# Designing a nanobody against the urease accessory protein UreE

A leucine on one strand of UreE sits in the middle of this binding site, where the starting nanobody meets both its side chain and its backbone. The target is the urease accessory protein UreE from Alphaproteobacteria, possibly just one domain of it. All the structures and binding outcomes here come from computation, and none has been measured.

Target sequence: MTTLPTAHRYHSHGHAAASGRVALTYEDRFLRRKTLLTEEGTRILVDLPKTTSLDHGGVLLLEDGREITVIAAAEPLLQVTAEHLPRIAWHIGNRHTPCQIEDTRLLIQPDHVIKQMLTLLGATVTEVSEPFTPEGGAYGHGRTHGHDHSHPHAHDHAQDHSHNHDGAHSHAHDH

Starting nanobody: EVQLVESGGGLVQAGGSLRLSCVASGIFRGFYVAAWYRQPPGNERDWVATIRPVSTNYADSVKGRFTVSRDNAKNTLYLQMNSLEPEDTATYYCWDQKDDIWGQGTLVTVSS

This is the structural model for those sequences.
């Protein structure tokens, strides 16, 4: 078993990609230590000093000097359009749902309950497959530090994504 | 603990087809990001194909001939291999990113 190429450092803003790219969905872009697969088929170990939000266009610095660009991978999303889009966005934010806000549409992760709510509010909700870069937190941090049970879902919503609702994309910043 | 077991390998004539399966056992939440690799005799393990939530990607040497897919109701990853060539002879392994685990491999031999 050979030692994997390892990154201990991440920069939220880097040079043009030189050596490779790793495509990660929103949920996979919040990590401290994990083996990832680059688009070129190379496995790398990410082992950062603290849990970090890896933004699209950010750079992982491997010990051997190579740089690996983080790309937001396409993933299943809901596209939301409406006549009064700012009001729709407010409702999404009021439920602490990560939301990508664009001039003419919003993107959110698939959620059957939220889809029903938005439809009742008059929005058109369709399925798309696109990169997801939701709005950052109040101070530009992105996802919060908590991996713990501080989230409002007392019932871990059928198993798997409940902690992903926190929308924290923190710490790729000035820490 | 999670284990991956590959199957479906064997001897096949050039131009033939095989479908490999990789079945996960234990507590497993499905294949999310996963890959197939192969190790030709006397060589290093080479990447073959990756599956992600909404995309797949292939090494140039297999593009158009191999297809990766999954059935998470069965905790199974597949590799459909068509138009096999003698150069495809290798032990094939599946790898799961979430658990960072490999299967034990299944041997594919393609004869002329």
């Amino acid at each position: 078993m050979t030692t994997l190429p390892t990154a201990h450092r991440y920069h939220s803003h880097g040079h043009a990609a030189a050596s490779g790219r790793v495509a990660l969905t929103y949920e996979d872009r919040f990590l401290r230590r994990k083996t990832l697969l680059t688009e070129e088929g190379t496995r790398i170990l990410v082992d950062l000093p603290k849990t970090t939000s890896l933004d699209h266009g950010g750079v992982l610095l491997l010990e051997d000097g190579r740089e690996i660009t983080v790309i937001a991978a396409a993933e299943p999303l809901l596209q939301v359009t409406a006549e009064h889009l700012p009001r729709i966005a407010w409702h999404i934010g009021n439920r602490h749902t990560p939301c990508q806000i664009e001039d003419t549409r919003l993107l959110i992760q698939p959620d059957h309950v939220i889809k029903q709510m938005l439809t009742l509010l008059g929005a058109t909700v369709t399925e798309v497959s696109e990169p997801f870069t939701p709005e950052g937190g109040a101070y530009g941090h992105g996802r919060t530090h908590g991996h713990d049970h501080s989230h409002p879902h007392a019932h871990d919503h059928a198993q798997d994504h409940s902690h992903n609702h926190d929308g924290a994309h923190s710490h790729a910043h000035d820490h | 603990e999670v284990q991956l077991v590959e199957s479906g390998g064997g001897l096949v004539q050039a131009g033939g087809s095989l479908r490999l399966s990789c079945v996960a056992s234990g507590i497993f939440r499905g294949f999310y990001v996963a890959a197939w690799y192969r190790q030709p005799p006397g060589n290093e393990r080479d990447w073959v194909a990756t599956i992600r939530p909404v995309s797949t990607n292939y090494a140039d040497s297999v593009k158009g001939r191999f297809t990766v897919s999954r059935d998470n109701a069965k905790n199974t990853l597949y590799l459909q291999m068509n138009s096999l060539e003698p150069e495809d002879t290798a032990t094939y392994y599946c790898w799961d990113q979430k658990d960072d685990i490999w299967g034990q491999g299944t041997l594919v031999t393609v004869s002329s």

Numbering runs sequentially along each chain and follows no antibody scheme. The leucine is target L37. Binder T50 and W95 rest against it, while binder R52 and Q97 hydrogen-bond to its backbone. Nearby, target R43 pairs with binder D100, and the nanobody's framework covers target E40 and G41.

Each round makes one mutation in the nanobody and compares it with the reference, meaning the best design so far.

## Round 1: P53F

P53F is predicted to be severely damaging. The CDR2 proline packs against target T25. Phenylalanine keeps that contact and reaches target P76, and binder Y37 picks up target R43, but neighbouring binder V54 loses target S129. The bulky ring may push the loop out of position. The starting design remains the reference.

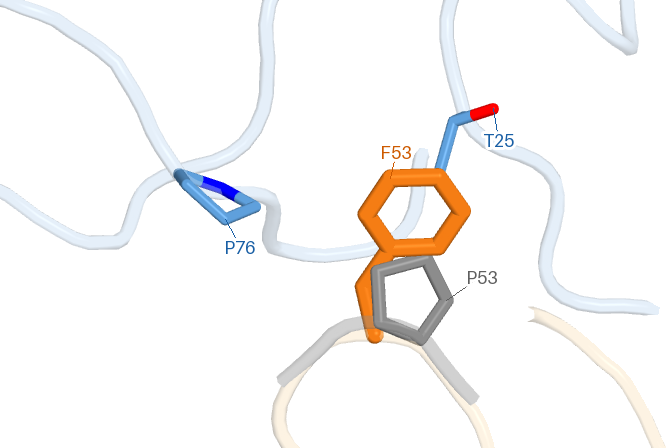
P53F beside target T25 and P76, with the old side chain in gray, the new one in orange and target residues in blue. Here and below, any dashes link polar atoms that lie close in one sampled model; the text goes by what most predictions agree on, which may be fewer bonds.

## Round 2: V33S

V33S is predicted to be tolerated, with no real change. This CDR1 valine only grazes target D28, and serine has no consistent target contact. Elsewhere, binder R52 gains a salt bridge to target E39 without any net benefit. Valine stays.

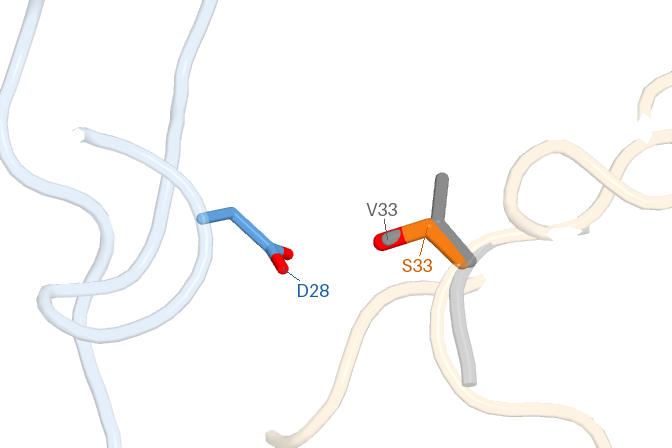
V33S shown with target D28.

## Round 3: Y32N

The prediction for Y32N is advantageous. Tyrosine at this CDR1 position makes no lasting contact with the target, whereas asparagine hydrogen-bonds to target D28, on a helix. An amide is a natural donor for an aspartate, so the gain probably comes from turning an idle side chain into a polar partner. This becomes the reference.

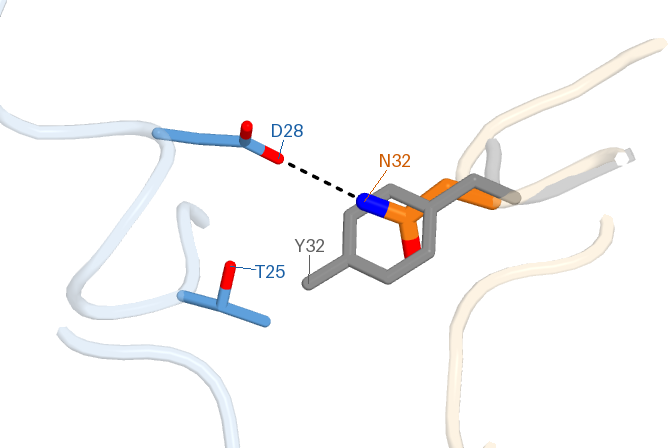
Y32N shown with target T25 and D28.

## Round 4: W95D

W95D is expected to be severely damaging. The CDR3 tryptophan lies across target T35, L37 and R43, and with aspartate there the complex cannot be modelled with confidence. An acid near an arginine may sound attractive, but it likely leaves a gap and puts charge beside a leucine. Tryptophan is kept.

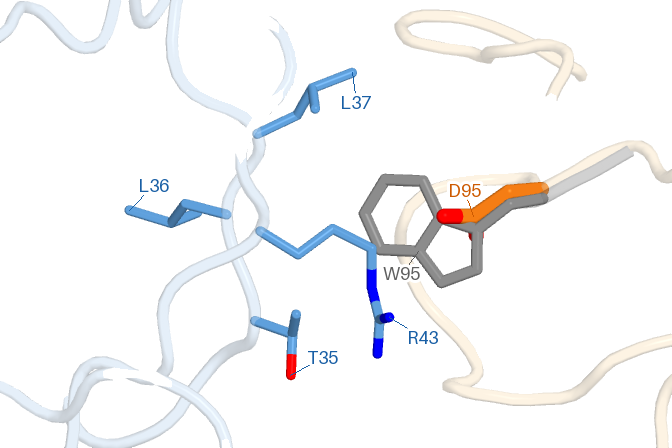
The W95D variant laid onto the earlier design's pose, with target T35, L36, L37 and R43.

## Round 5: K98R

K98R comes out as tolerated in the prediction, neither helping nor hurting. The CDR3 lysine brushes target K34, while arginine forms a salt bridge with target E27. Exposed ion pairs often gain little over contact with water, which may be the case here. The reference keeps lysine.

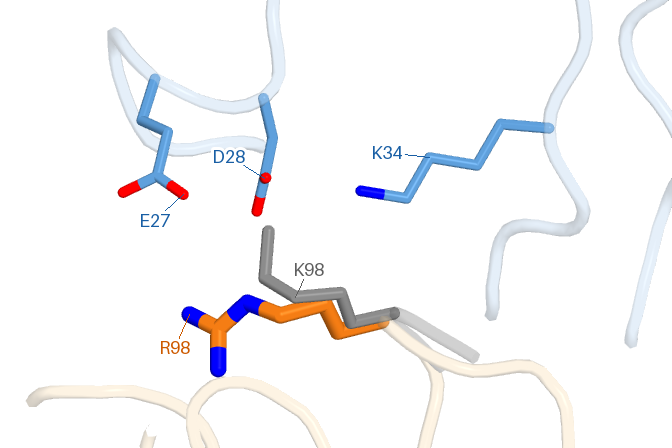
K98R shown with target E27, D28 and K34.

## Round 6: D100F

Severe damage is predicted for D100F. This CDR3 aspartate packs against target T35, hydrogen-bonds to it and makes a salt bridge with target R43. The phenylalanine variant has no reliable binding pose. Its ring can replace neither polar interaction and needs more room, and either problem could contribute. Aspartate stays.

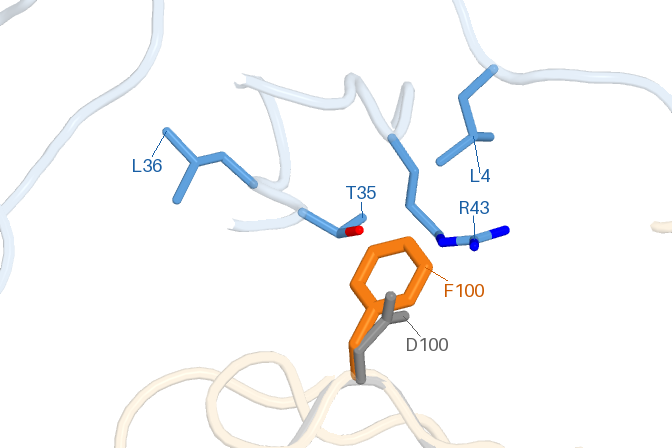
The D100F variant laid onto the earlier design's pose, with target L4, T35, L36 and R43.

## Round 7: R52F

R52F is predicted to be damaging. The CDR2 arginine hydrogen-bonds to the backbone of target A23 and L37, whereas phenylalanine only skims A23. A purely nonpolar ring seems to offer too little in exchange along this stretch of exposed backbone. The reference is unchanged.

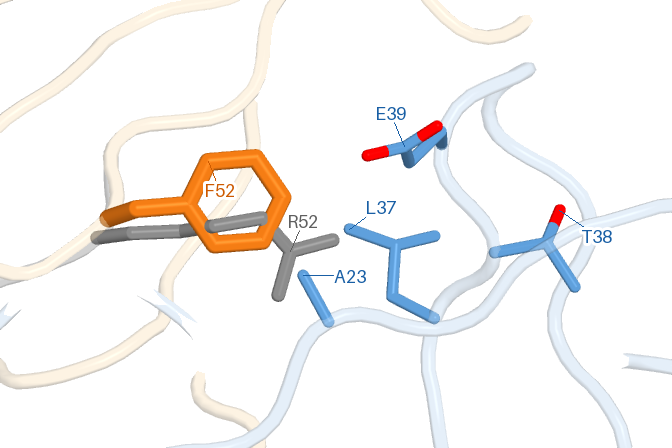
R52F shown with target A23, L37, T38 and E39.

## Round 8: R52Y

R52Y is predicted to be advantageous. Tyrosine gives up the arginine's backbone hydrogen bonds and makes only light contact with target A23, L37, T38 and E39, so the contacts do not explain the gain. It differs from phenylalanine by just a hydroxyl, which suggests that a polar tip matters, although no steady hydrogen bond appears. The new reference carries Y32N and R52Y.

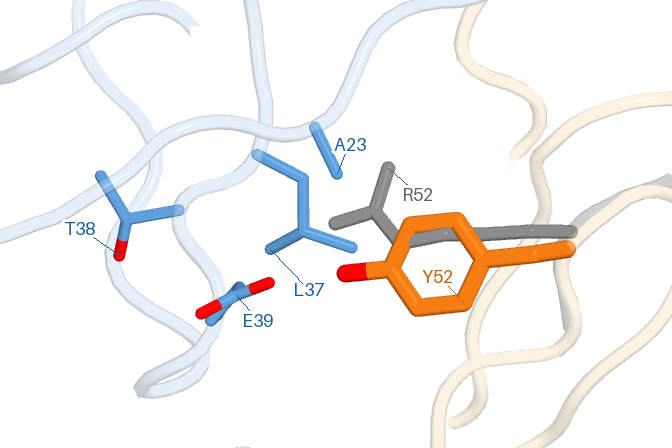
R52Y shown with target A23, L37, T38 and E39.

## Round 9: W95Y

For W95Y, the prediction is tolerated and essentially level. Tyrosine keeps the tryptophan's packing against target R43 but loses target T35 and L37. Taken with W95D, this suggests that an aromatic face against the arginine matters more than the full spread of the indole. The reference retains tryptophan.

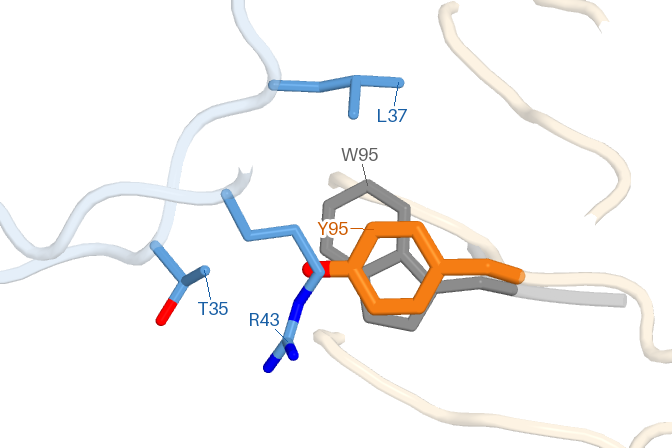
W95Y shown with target T35, L37 and R43.

## Round 10: A35I

A35I is computed to be heavily damaging. The CDR1 alanine just reaches target L37, and isoleucine packs against it properly. However, binder W95 loses L37 and binder D100 loses its packing on target T35. The larger side chain appears to wedge into a tight space at the expense of CDR3. Alanine stays.

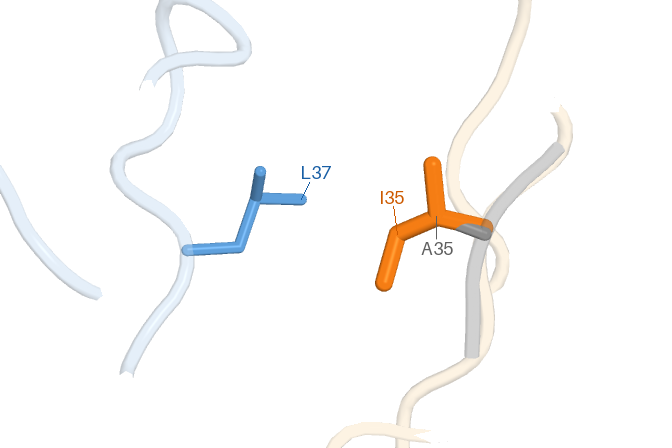
A35I shown with target L37.

## Round 11: T50Q

The model finds T50Q damaging. Like the CDR2 threonine, glutamine packs against target L37, and it adds a hydrogen bond to the backbone of target T38. Binder V33 also reaches L37, but binder N32 loses its bond to target D28. The longer side chain may shift the binder enough to outweigh the additions, and it is not carried forward.

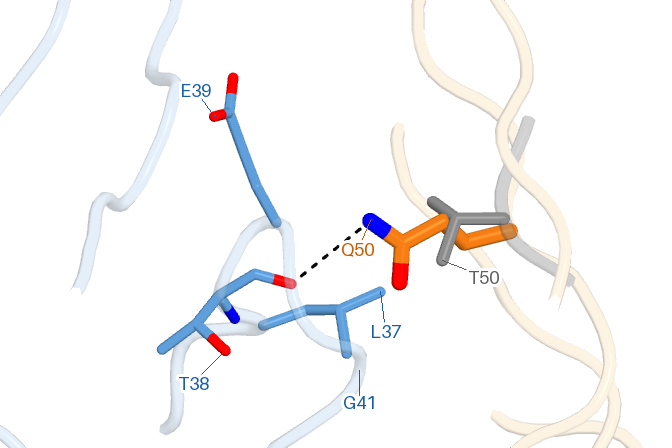
T50Q shown with target L37, T38, E39 and G41.

## Round 12: Q97I

Q97I is expected to be damaging. The CDR3 glutamine packs against target L36 and hydrogen-bonds to the backbone of target L37. Isoleucine keeps the packing and bonds through its own backbone to target K34, but the L37 bond goes, as does the one from binder N32 to target D28. Glutamine's amide probably helps align the binder along the strand, and it stays.

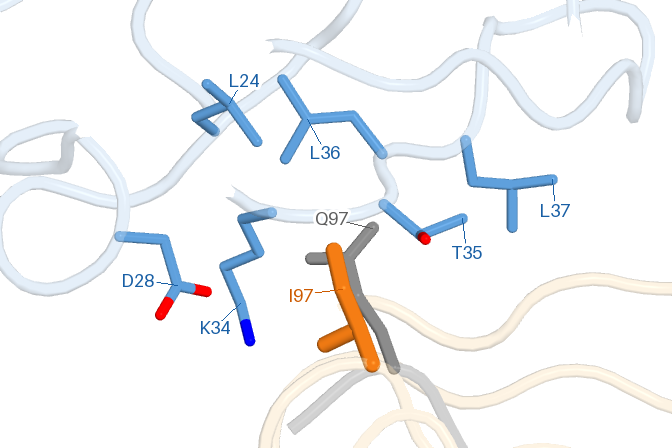
Q97I shown with target L24, D28, K34, T35, L36 and L37.

## Round 13: R29T

R29T is predicted to be tolerated, making little difference. Neither arginine nor threonine at this CDR1 position holds a contact with the target, so removing the charge presumably leaves the interface alone. The reference stands.

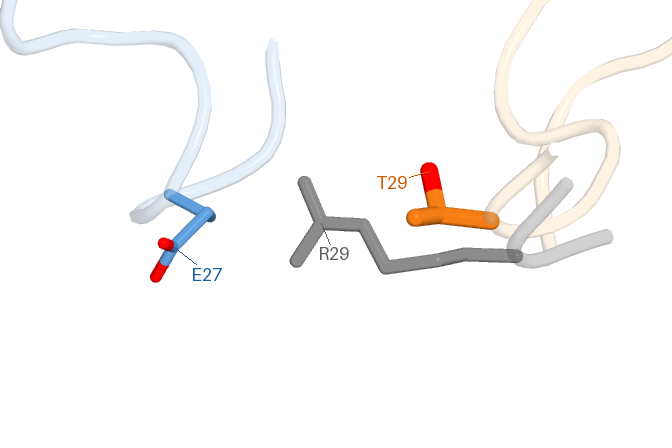
R29T shown with target E27.

## Round 14: V54Y

Predicted binding suffers severe damage with V54Y. The CDR2 valine nestles among target A74, E75, P76 and S129. Tyrosine keeps the others but loses A74. That is a small change in contacts for so large a drop, and one possibility is that the ring cannot settle as closely as a compact side chain. Valine is retained.

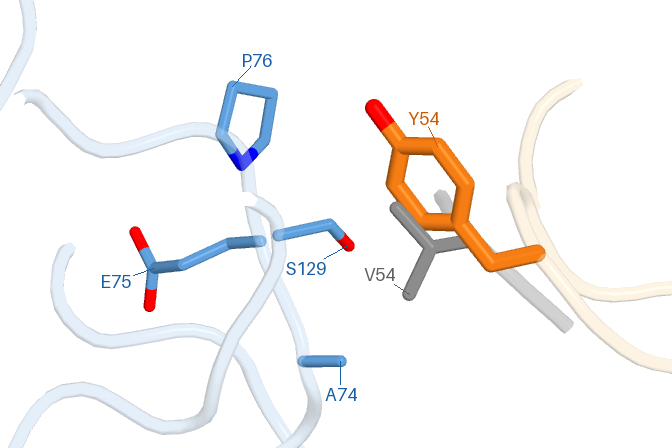
V54Y shown with target A74, E75, P76 and S129.

## Round 15: Y52N

Y52N is predicted to be severely damaging. The tyrosine's light contacts with target A23, L37, T38 and E39 disappear, and binder V54 loses target S129. Asparagine is polar but short. Across arginine, phenylalanine, tyrosine and asparagine, the simplest reading is that this position needs both reach and a polar end. Tyrosine stays.

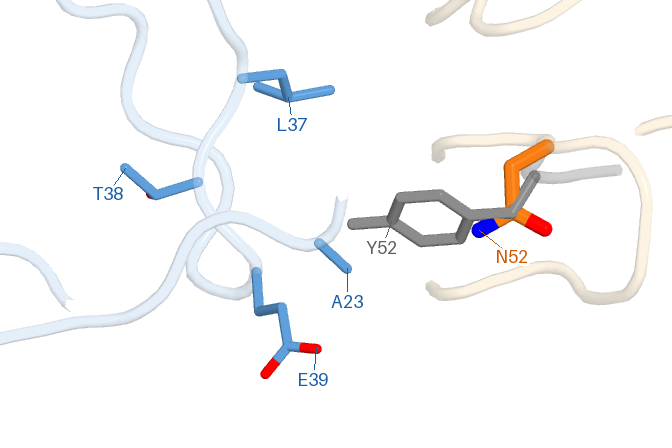
Y52N shown with target A23, L37, T38 and E39.

## Round 16: P53I

The prediction has P53I as tolerated, about even with the reference. Isoleucine keeps the proline's contact with target T25 and adds target P76, as phenylalanine did, but here binder V54 keeps target S129. Proline itself seems dispensable, and bulk is the likelier problem in round 1, though that round had a different reference. Proline is kept.

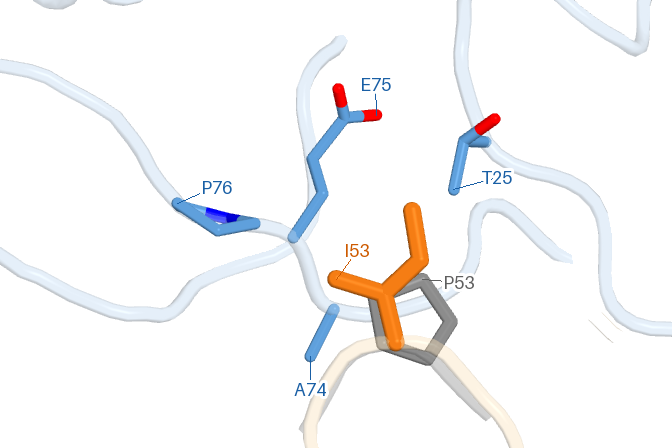
P53I shown with target T25, A74, E75 and P76.

## Round 17: A35N

A35N is expected to be badly damaging. Alanine and asparagine both touch target L37 only lightly, so the contacts give no explanation. Since isoleucine also fares badly, limited space is a plausible common cause, and burying an amide could add a further cost. The reference keeps alanine.

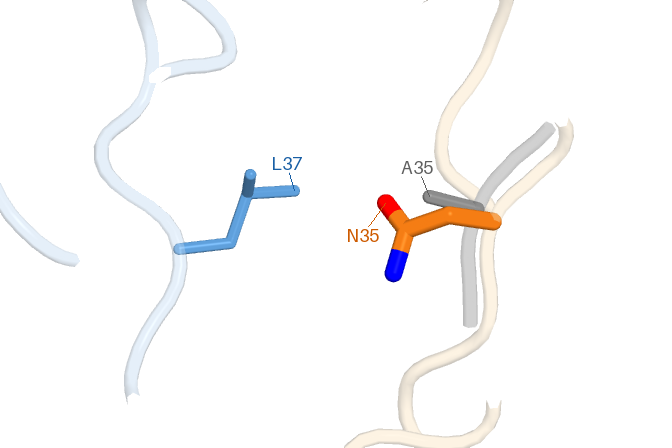
A35N shown with target L37.

## Round 18: R29H

R29H is predicted to be tolerated, with no appreciable effect. Histidine, like arginine and threonine, forms no persistent contact with the target, which fits a position outside the working interface. Arginine remains.

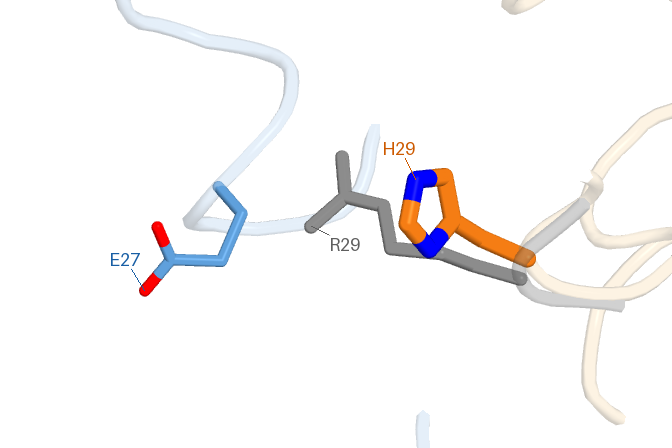
R29H shown with target E27.

## The best design and what the target wants

The best design is the round 8 reference, carrying Y32N and R52Y. It is predicted to bind far better than the starting nanobody, and its interface is modelled with confidence.

Final nanobody: EVQLVESGGGLVQAGGSLRLSCVASGIFRGFNVAAWYRQPPGNERDWVATIYPVSTNYADSVKGRFTVSRDNAKNTLYLQMNSLEPEDTATYYCWDQKDDIWGQGTLVTVSS

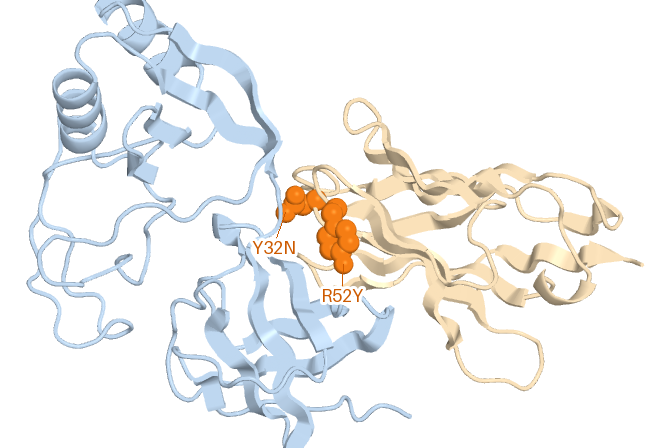
The whole final complex, with the target in pale blue, the binder in pale orange and the side chains changed by Y32N and R52Y as orange spheres.

The predictions favor a binder that grips the strand around target L37 and the nearby target R43. In CDR3, that means an aromatic residue at 95 (tryptophan or tyrosine), aspartate at 100 for target T35 and R43, and glutamine at 97 for the target L37 backbone. Binder Y37, W47, N57 and W102 add contacts across target E39, E40, G41 and R43, though no round tests them.

In the other loops, the predictions favor asparagine at binder 32 to pair with target D28, and tyrosine at binder 52, where length and a polar tip both seem to count. Compact side chains do best at binder 35, 50 and 54: alanine and threonine beside target L37, and valine against target A74 to P76. Binder 53 accepts proline or isoleucine, while 29, 33 and 98 tolerate the changes tried.

The predictions argue against adding bulk at binder 35, 50 or 54, placing phenylalanine at 52 or 53, shortening 52, putting an acid at 95, or making 97 or 100 nonpolar. On this surface, a new contact is no guarantee of better predicted binding, especially when an existing one is lost along the way.